Nanobody variants against a Bacillales thioredoxin

Target, thioredoxin: MEAVTTLTALQDRIADSDQLLVYVSHPTCSVCHSLKPQVEEMLTEFPDIEAVAIDSDQVPEIAGAYSIFTVPVVLFFLDGRETLRRARFVPIGELTHQLERLQEMRG

Starting nanobody: QLQLVESGGGLVQAGGSLRLSCTASGSANDMGWFRQGPGKEREFVASIEVSDGKTYYVDSVKGRFTISRDNAKNTLYLQMNSLKSEDTAVYYCAALQYNPDGDTVHWGKGTRVTVSS

Computed backbone of the complex, before any changes:
Amino acid sequence: MEAVTTLTALQDRIADSDQLLVYVSHPTCSVCHSLKPQVEEMLTEFPDIEAVAIDSDQVPEIAGAYSIFTVPVVLFFLDGRETLRRARFVPIGELTHQLERLQEMRG
Amino acid sequence: QLQLVESGGGLVQAGGSLRLSCTASGSANDMGWFRQGPGKEREFVASIEVSDGKTYYVDSVKGRFTISRDNAKNTLYLQMNSLKSEDTAVYYCAALQYNPDGDTVHWGKGTRVTVSS
Repeated sequence: MEAVTTLTALQDRIADSDQLLVYVSHPTCSVCHSLKPQVEEMLTEFPDIEAVAIDSDQVPEIAGAYSIFTVPVVLFFLDGRETLRRARFVPIGELTHQLERLQEMRG
Repeated sequence: QLQLVESGGGLVQAGGSLRLSCTASGSANDMGWFRQGPGKEREFVASIEVSDGKTYYVDSVKGRFTISRDNAKNTLYLQMNSLKSEDTAVYYCAALQYNPDGDTVHWGKGTRVTVSS
């Protein structure tokens, strides 16, 4: 999963990607370390979804820009618009199902 | 829809104190305060995890602001001490609800805080 290091770079990727998953975390978050490899494995089922990771300690302005209360947060963007948000203890089966439904809606 | 009503904003001199309140119409998993100063983007101020009381603060308010919650009243507080002109903003109460269909963020209408010299 590619790391993004500025808010501007994140916003450019959101604008430039048809489908983007954004993984928001920070280095001292043990839940984030446990969840990230599960998200990466899930993404192998979705070759058309681009994915980036962003560190909320490195880029603190992301919290205000995207309403981040705590980490981890998975954000999903379709055509530059946020369509799904899941925070903290994200069941991968639920996330997978939600992404499958959004894929079907695109058609 | 979860409703959030802020109160307690006003005009205060630099170095002074103010306490903001936010009453929620229902439960949330996380609650917090965000603020937007004149001509600026909205920024995170503080949050609290409702289940275990763990708190988070932006660096610029650490040691000056305290977030707390009264579960019986379903009310979120922000105690603001040692106020500076840079704290002038509209303060928004926000709540995050976990949902199997996707988590949702809810916003209050805001309460204005003006810090004068």

All structures and binding effects here are computational predictions, with no experimental measurement behind them. Numbering runs sequentially along each chain rather than by an antibody scheme, and residues belong to the nanobody unless marked as the target's.

The site centres on target Phe69, a loop residue surrounded by the nanobody's Asp30, Phe34, Ser47, Ala94, Leu96 and Val105. Glu49 and Tyr98 meet target Arg88, while Asp103 lies along a target strand at Arg85 to Ala87. Each mutant is made from and compared with the template, the best design so far.

1. A94W+G102D ranks far worse, and no reliable binding pose emerges. Ala94 lies against target Phe69, where tryptophan probably lacks room. Gly102 only grazes the target strand, but aspartate could restrict the nanobody's loop, so either replacement may be responsible.

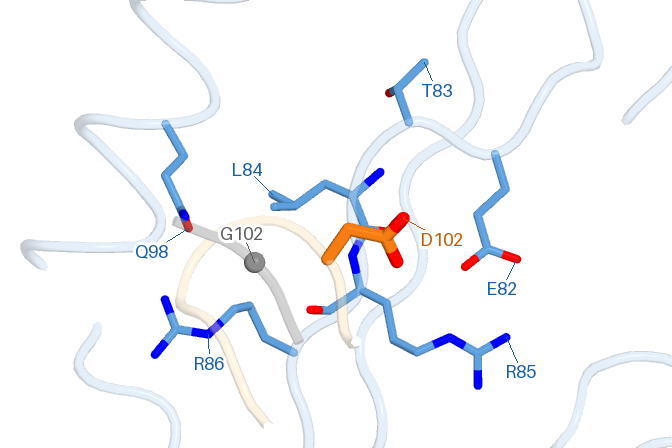
G102D, overlaid on the template's pose near target Leu84, Arg85, Arg86 and Gln98, with the old side chain gray, the new one orange and target residues blue. Only one of the repeated predictions is pictured each time, with dashes for its possible hydrogen bonds; the discussion ignores those that don't recur across predictions.

2. D30S+D101W leaves predicted affinity about the same, and the template stays. Serine keeps the contact with target Phe69, and tryptophan, like Asp101, only brushes target Leu84 and Gln98. The salt bridge to target Arg88 passes from Glu49 to Asp52, and Tyr56 gains hydrogen bonds to target Thr70 and Arg88, without net benefit.

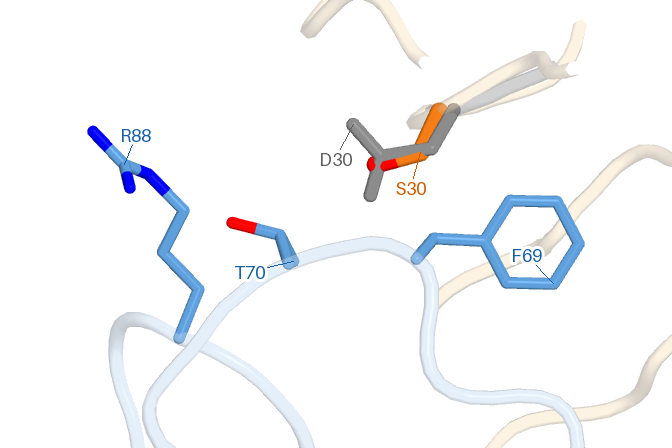
D30S beside target Phe69, Thr70 and Arg88.

3. S47I+P100L is predicted to impair binding severely, giving no dependable complex. In the template, Ser47 hydrogen-bonds to the backbone of target Phe69, and the Pro100 backbone to target Gln98. Isoleucine puts a larger, nonpolar group in place of serine's hydroxyl, and losing proline may loosen the loop.

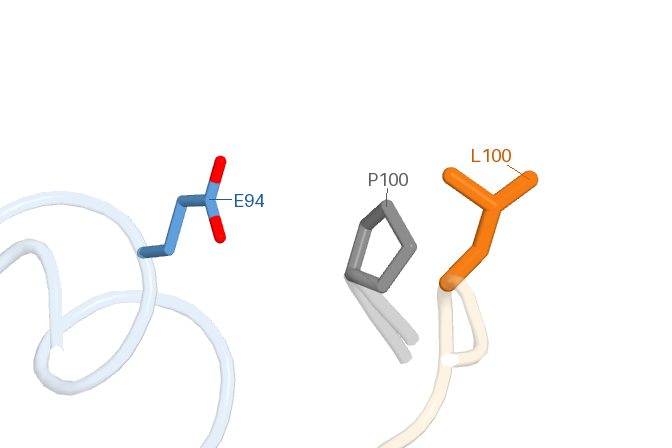
P100L with target Glu94.

4. A95V+Y98R ranks about level with the template and is not kept. Position 95 hardly reaches target Phe69 in either form. Arg98 trades tyrosine's packing against target Arg88 for a hydrogen bond to the backbone of target Ala87, apparently an even exchange.

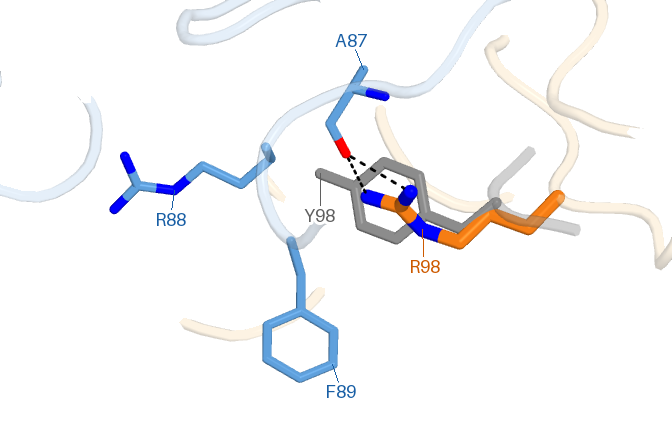
Y98R near target Ala87, Arg88 and Phe89.

5. Y98F+D103E is strongly disfavored by the calculation, which cannot place the nanobody with confidence. Asp103 pairs backbone to backbone with target Arg85, forms a salt bridge with target Arg86 and hydrogen-bonds to the backbone of target Ala87. Glutamate keeps the charge but may be too long for this arrangement. It is the likelier cause, since phenylalanine preserves the ring that meets target Arg88.

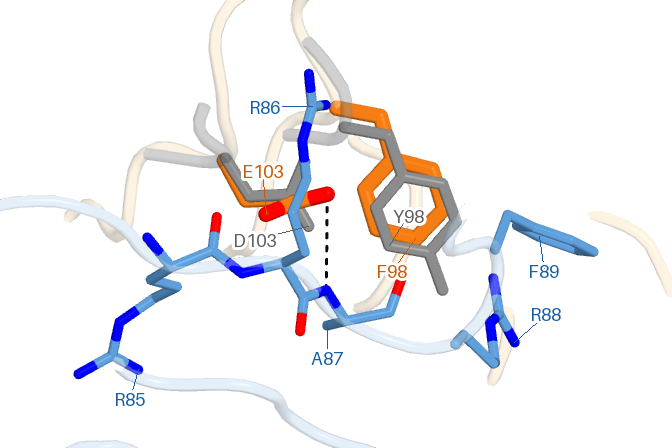
Y98F+D103E along target Arg85 to Phe89.

6. With S47M+D101H, predicted affinity is much lower and the pose is uncertain. Asp101 is peripheral and accepts tryptophan in mutant 2. Suspicion therefore falls on methionine, which is bulky and cannot reproduce the Ser47 hydrogen bond to target Phe69.

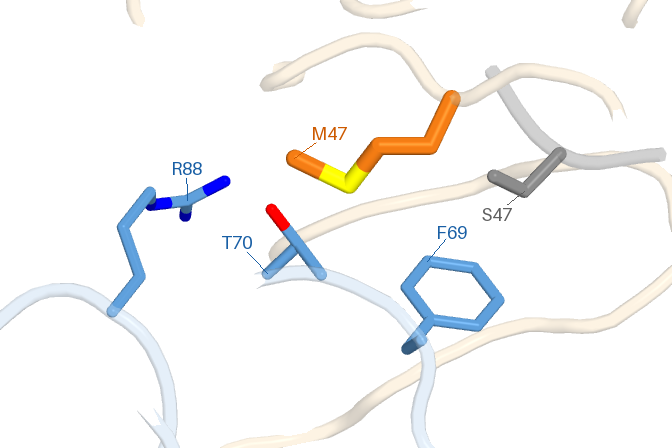
S47M near target Phe69, Thr70 and Arg88.

7. G32L+L96V is expected to reduce affinity sharply, and no convincing complex forms. Gly32 skims target Phe69, and Leu96 rests against it. Adding bulk at one position while shortening the other plausibly distorts the pocket for that ring.

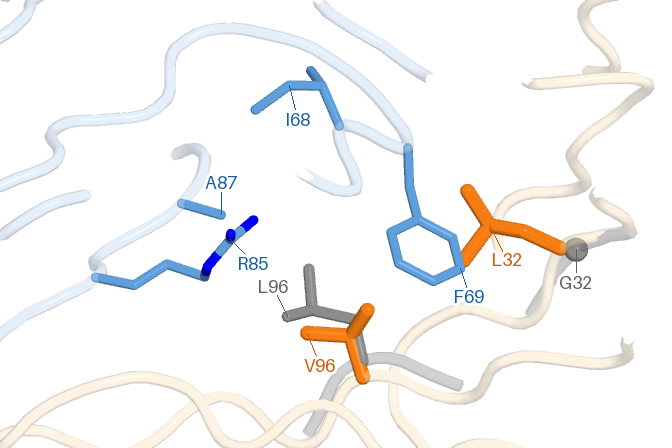
G32L+L96V, overlaid on the template's pose, with target Ile68, Phe69, Arg85 and Ala87.

8. Y98T+T104V ranks better and becomes the template. Tyr98's packing against target Arg88 is lost, Thr98 makes no lasting contact, and position 104 has none before or after. These contacts do not explain the gain.

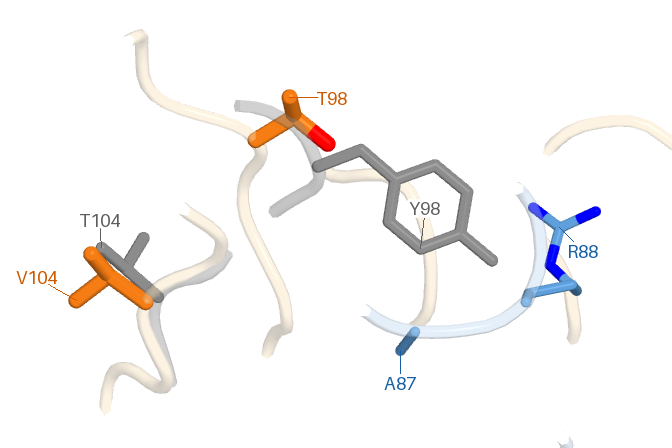
Y98T+T104V with target Ala87 and Arg88.

9. E49D+D103I ranks far worse than the new template, with no trustworthy pose. Shortening Glu49 may break its salt bridge with target Arg88. Isoleucine also removes the carboxylate with which Asp103 bonds to the backbone of target Ala87, probably weakening the hold on the strand.

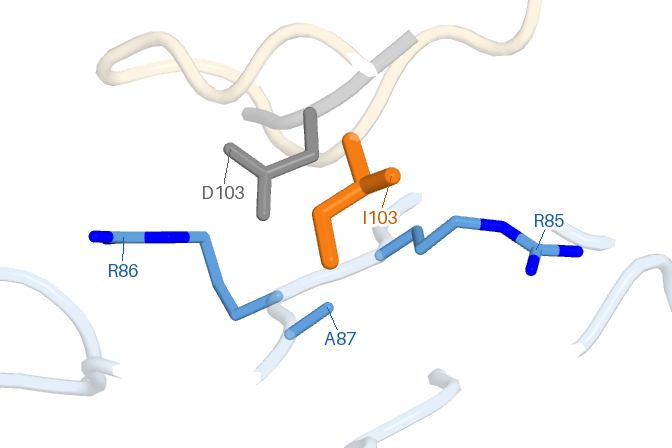
D103I, overlaid on the template's pose, beside target Arg85, Arg86 and Ala87.

10. D30F+D52G is predicted to improve binding, and both replacements are carried forward. In the template, Asp30 touches target Phe69 and forms a salt bridge with target Arg88; Phe30 lies against both, as well as target Thr70. Tyr56 gains a hydrogen bond to that threonine, while Glu49 loses its packing and salt bridge with target Arg88. Broader packing may outweigh the lost charge pairs, although position 52, without stable contacts in either form, could contribute indirectly.

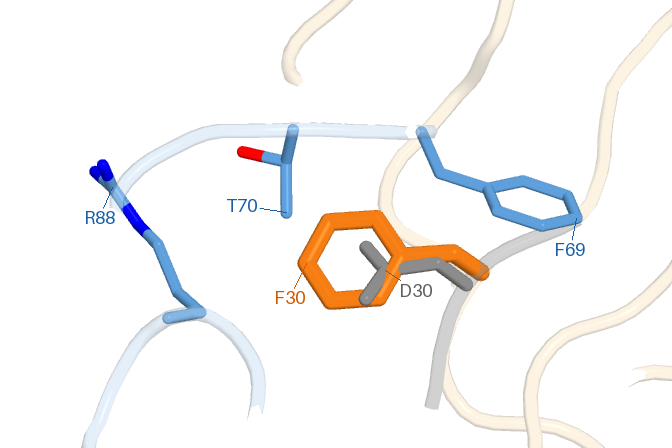
D30F beside target Phe69, Thr70 and Arg88.

11. For K54R+N99L, predicted affinity is higher, making this the template. Arg54, like the lysine before it, holds a positive charge near target Arg88. Leu99 gives up the hydrogen bond from the Asn99 backbone to target Arg86 and finds no steady partner. The reason for the improvement is not evident from these contacts.

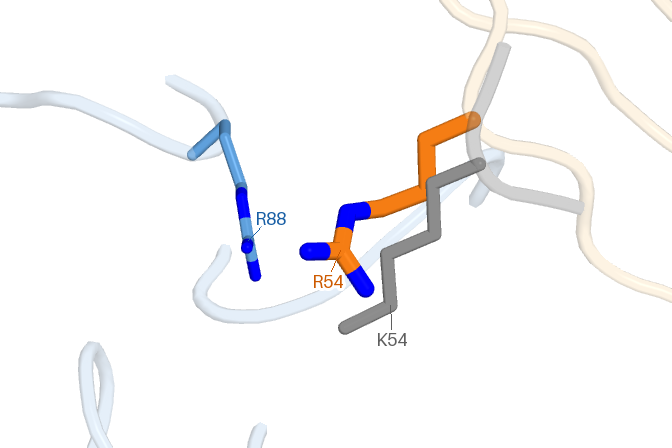
K54R with target Arg88.

12. F30R+L96I is heavily disfavored, and the binding pose is unresolved. Arginine replaces the ring that spans target Phe69, Thr70 and Arg88, and may repel the last of these. Isoleucine branches closer to the backbone than Leu96 and could fit less well against target Phe69.

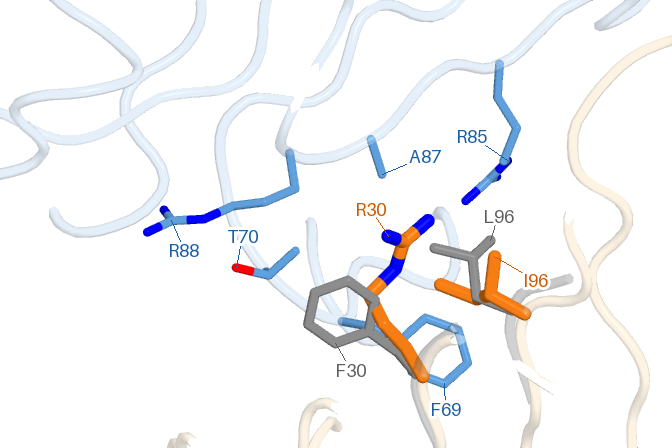
F30R+L96I, overlaid on the template's pose, with target Phe69, Thr70, Arg85 and Arg88.

13. F30D+S51G is expected to reduce affinity. Asp30 still touches target Thr70 and Arg88 but no longer target Phe69, and Tyr56 loses its hydrogen bond to the threonine. Both Asp30 and Glu49 regain salt bridges with target Arg88. Since position 51 makes no stable contact either way, the result again suggests that aromatic packing is worth more here than charge pairing.

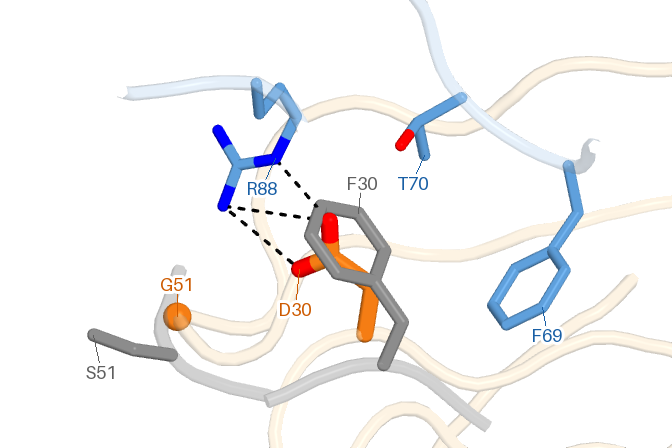
F30D+S51G with target Phe69, Thr70 and Arg88.

14. S47I+D101S ranks far worse and yields no credible complex. Asp101 has only glancing contact with target Leu84 and Gln98. Isoleucine, shared with mutant 3, is the more probable cause, as it adds bulk and removes the hydrogen bond to target Phe69.

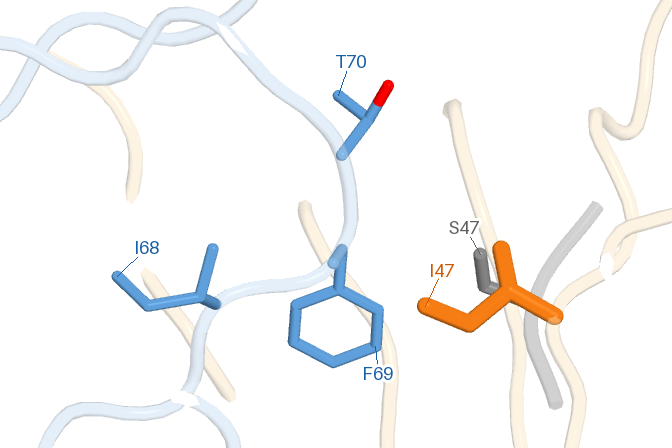
S47I beside target Ile68, Phe69 and Thr70.

15. With F30E+D101G, predicted affinity is much lower. Glu30 reaches target Phe69 but loses target Thr70 and Arg88, while position 101 stays marginal. The Ser47 and Tyr56 hydrogen bonds disappear, as does the salt bridge from Asp103 to target Arg86. A restored bridge from Glu49 to target Arg88 apparently cannot compensate.

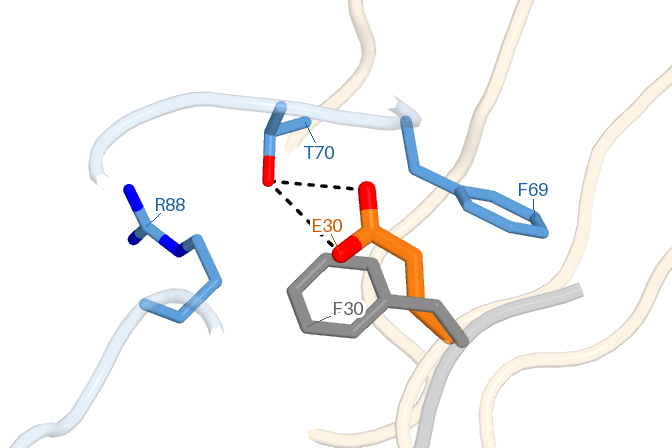
F30E near target Phe69, Thr70 and Arg88.

16. S47N+A94F is predicted to impair binding greatly, leaving no reliable pose. Ser47 and Ala94 are both small and both touch target Phe69. Enlarging them together probably crowds its ring out of the pocket.

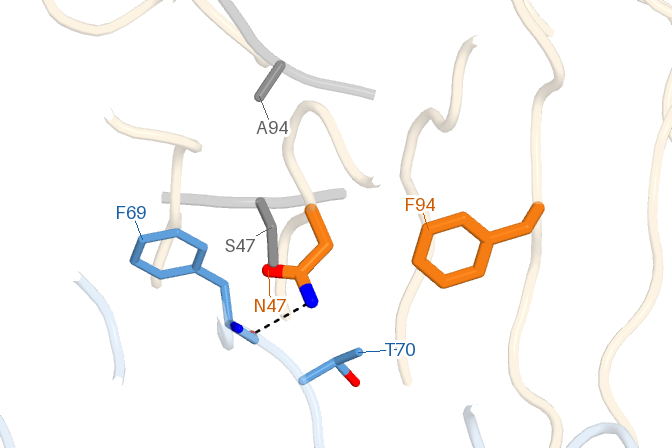
S47N+A94F with target Phe69 and Thr70.

17. A95P+D103P is strongly disfavored, and the nanobody's placement is uncertain. Proline has neither a backbone NH nor a carboxylate, so it is unlikely to sustain Asp103's bonds to target Arg85, Arg86 and Ala87. Ala95 scarcely meets target Phe69, but proline there may disturb the nanobody's own strand.

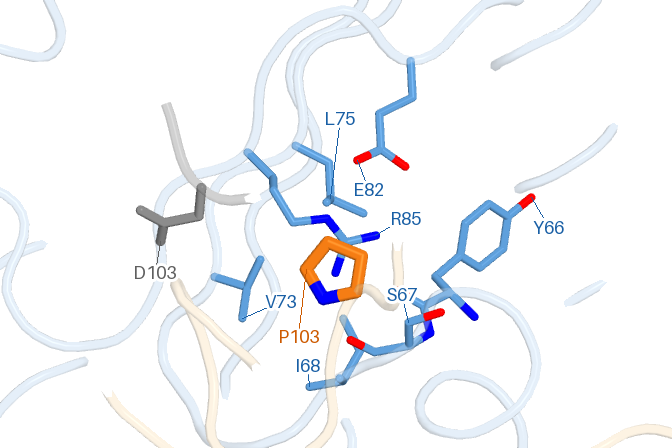
D103P, overlaid on the template's pose, near target Tyr66, Ser67, Ile68 and Arg85.

18. S47N+E49D ranks far worse, so the template stands. Asn47 keeps serine's packing and hydrogen bond with target Phe69, and Asp49 loses only a faint contact with target Phe89. Elsewhere, Tyr56 lets go of target Thr70, and Asp103 loses its salt bridge with target Arg86. The larger asparagine may shift the interface even while keeping its bond, though the two replacements cannot be separated.

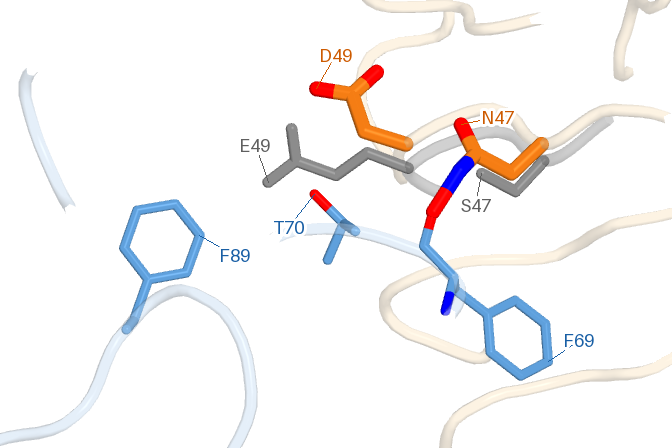
S47N+E49D with target Phe69, Thr70 and Phe89.

The best design is mutant 11, which carries D30F+D52G+K54R+Y98T+N99L+T104V. It ranks far better than the starting nanobody, and its interface is predicted with confidence.

Final nanobody: QLQLVESGGGLVQAGGSLRLSCTASGSANFMGWFRQGPGKEREFVASIEVSGGRTYYVDSVKGRFTISRDNAKNTLYLQMNSLKSEDTAVYYCAALQTLPDGDVVHWGKGTRVTVSS

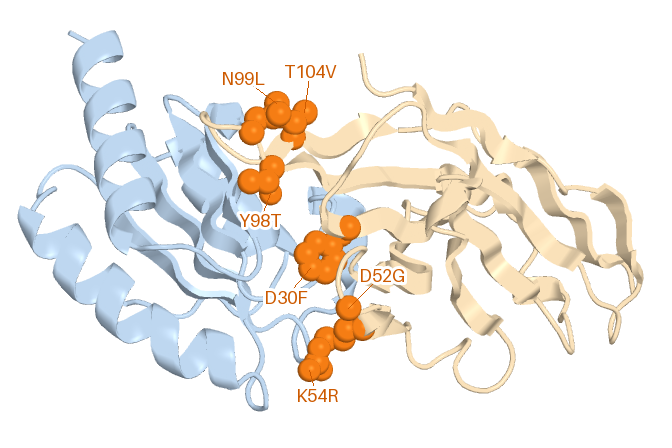
The final complex, with the target pale blue, the nanobody pale orange and side chains that differ from the start as orange spheres.

The predictions favor a close, largely hydrophobic pocket around target Phe69, built from Phe30, Phe34, Phe44, Ala94, Leu96 and Val105. At position 30 they prefer an aromatic ring that also covers target Thr70 and Arg88. Polar anchors complete the site: a small hydrogen-bonding serine at 47 for the backbone of target Phe69, Tyr56 for target Thr70, the Pro100 backbone for target Gln98, and a short acidic side chain at 103 for the target strand. Position 98 needs no aromatic ring.

The calculations argue against enlarging Gly32, Ser47 or Ala94, replacing Leu96 or Asp103 even with close relatives, and exchanging Phe30 for a charged residue, even one that pairs with target Arg88. Because every mutant carries two replacements, these preferences at single positions remain inferences.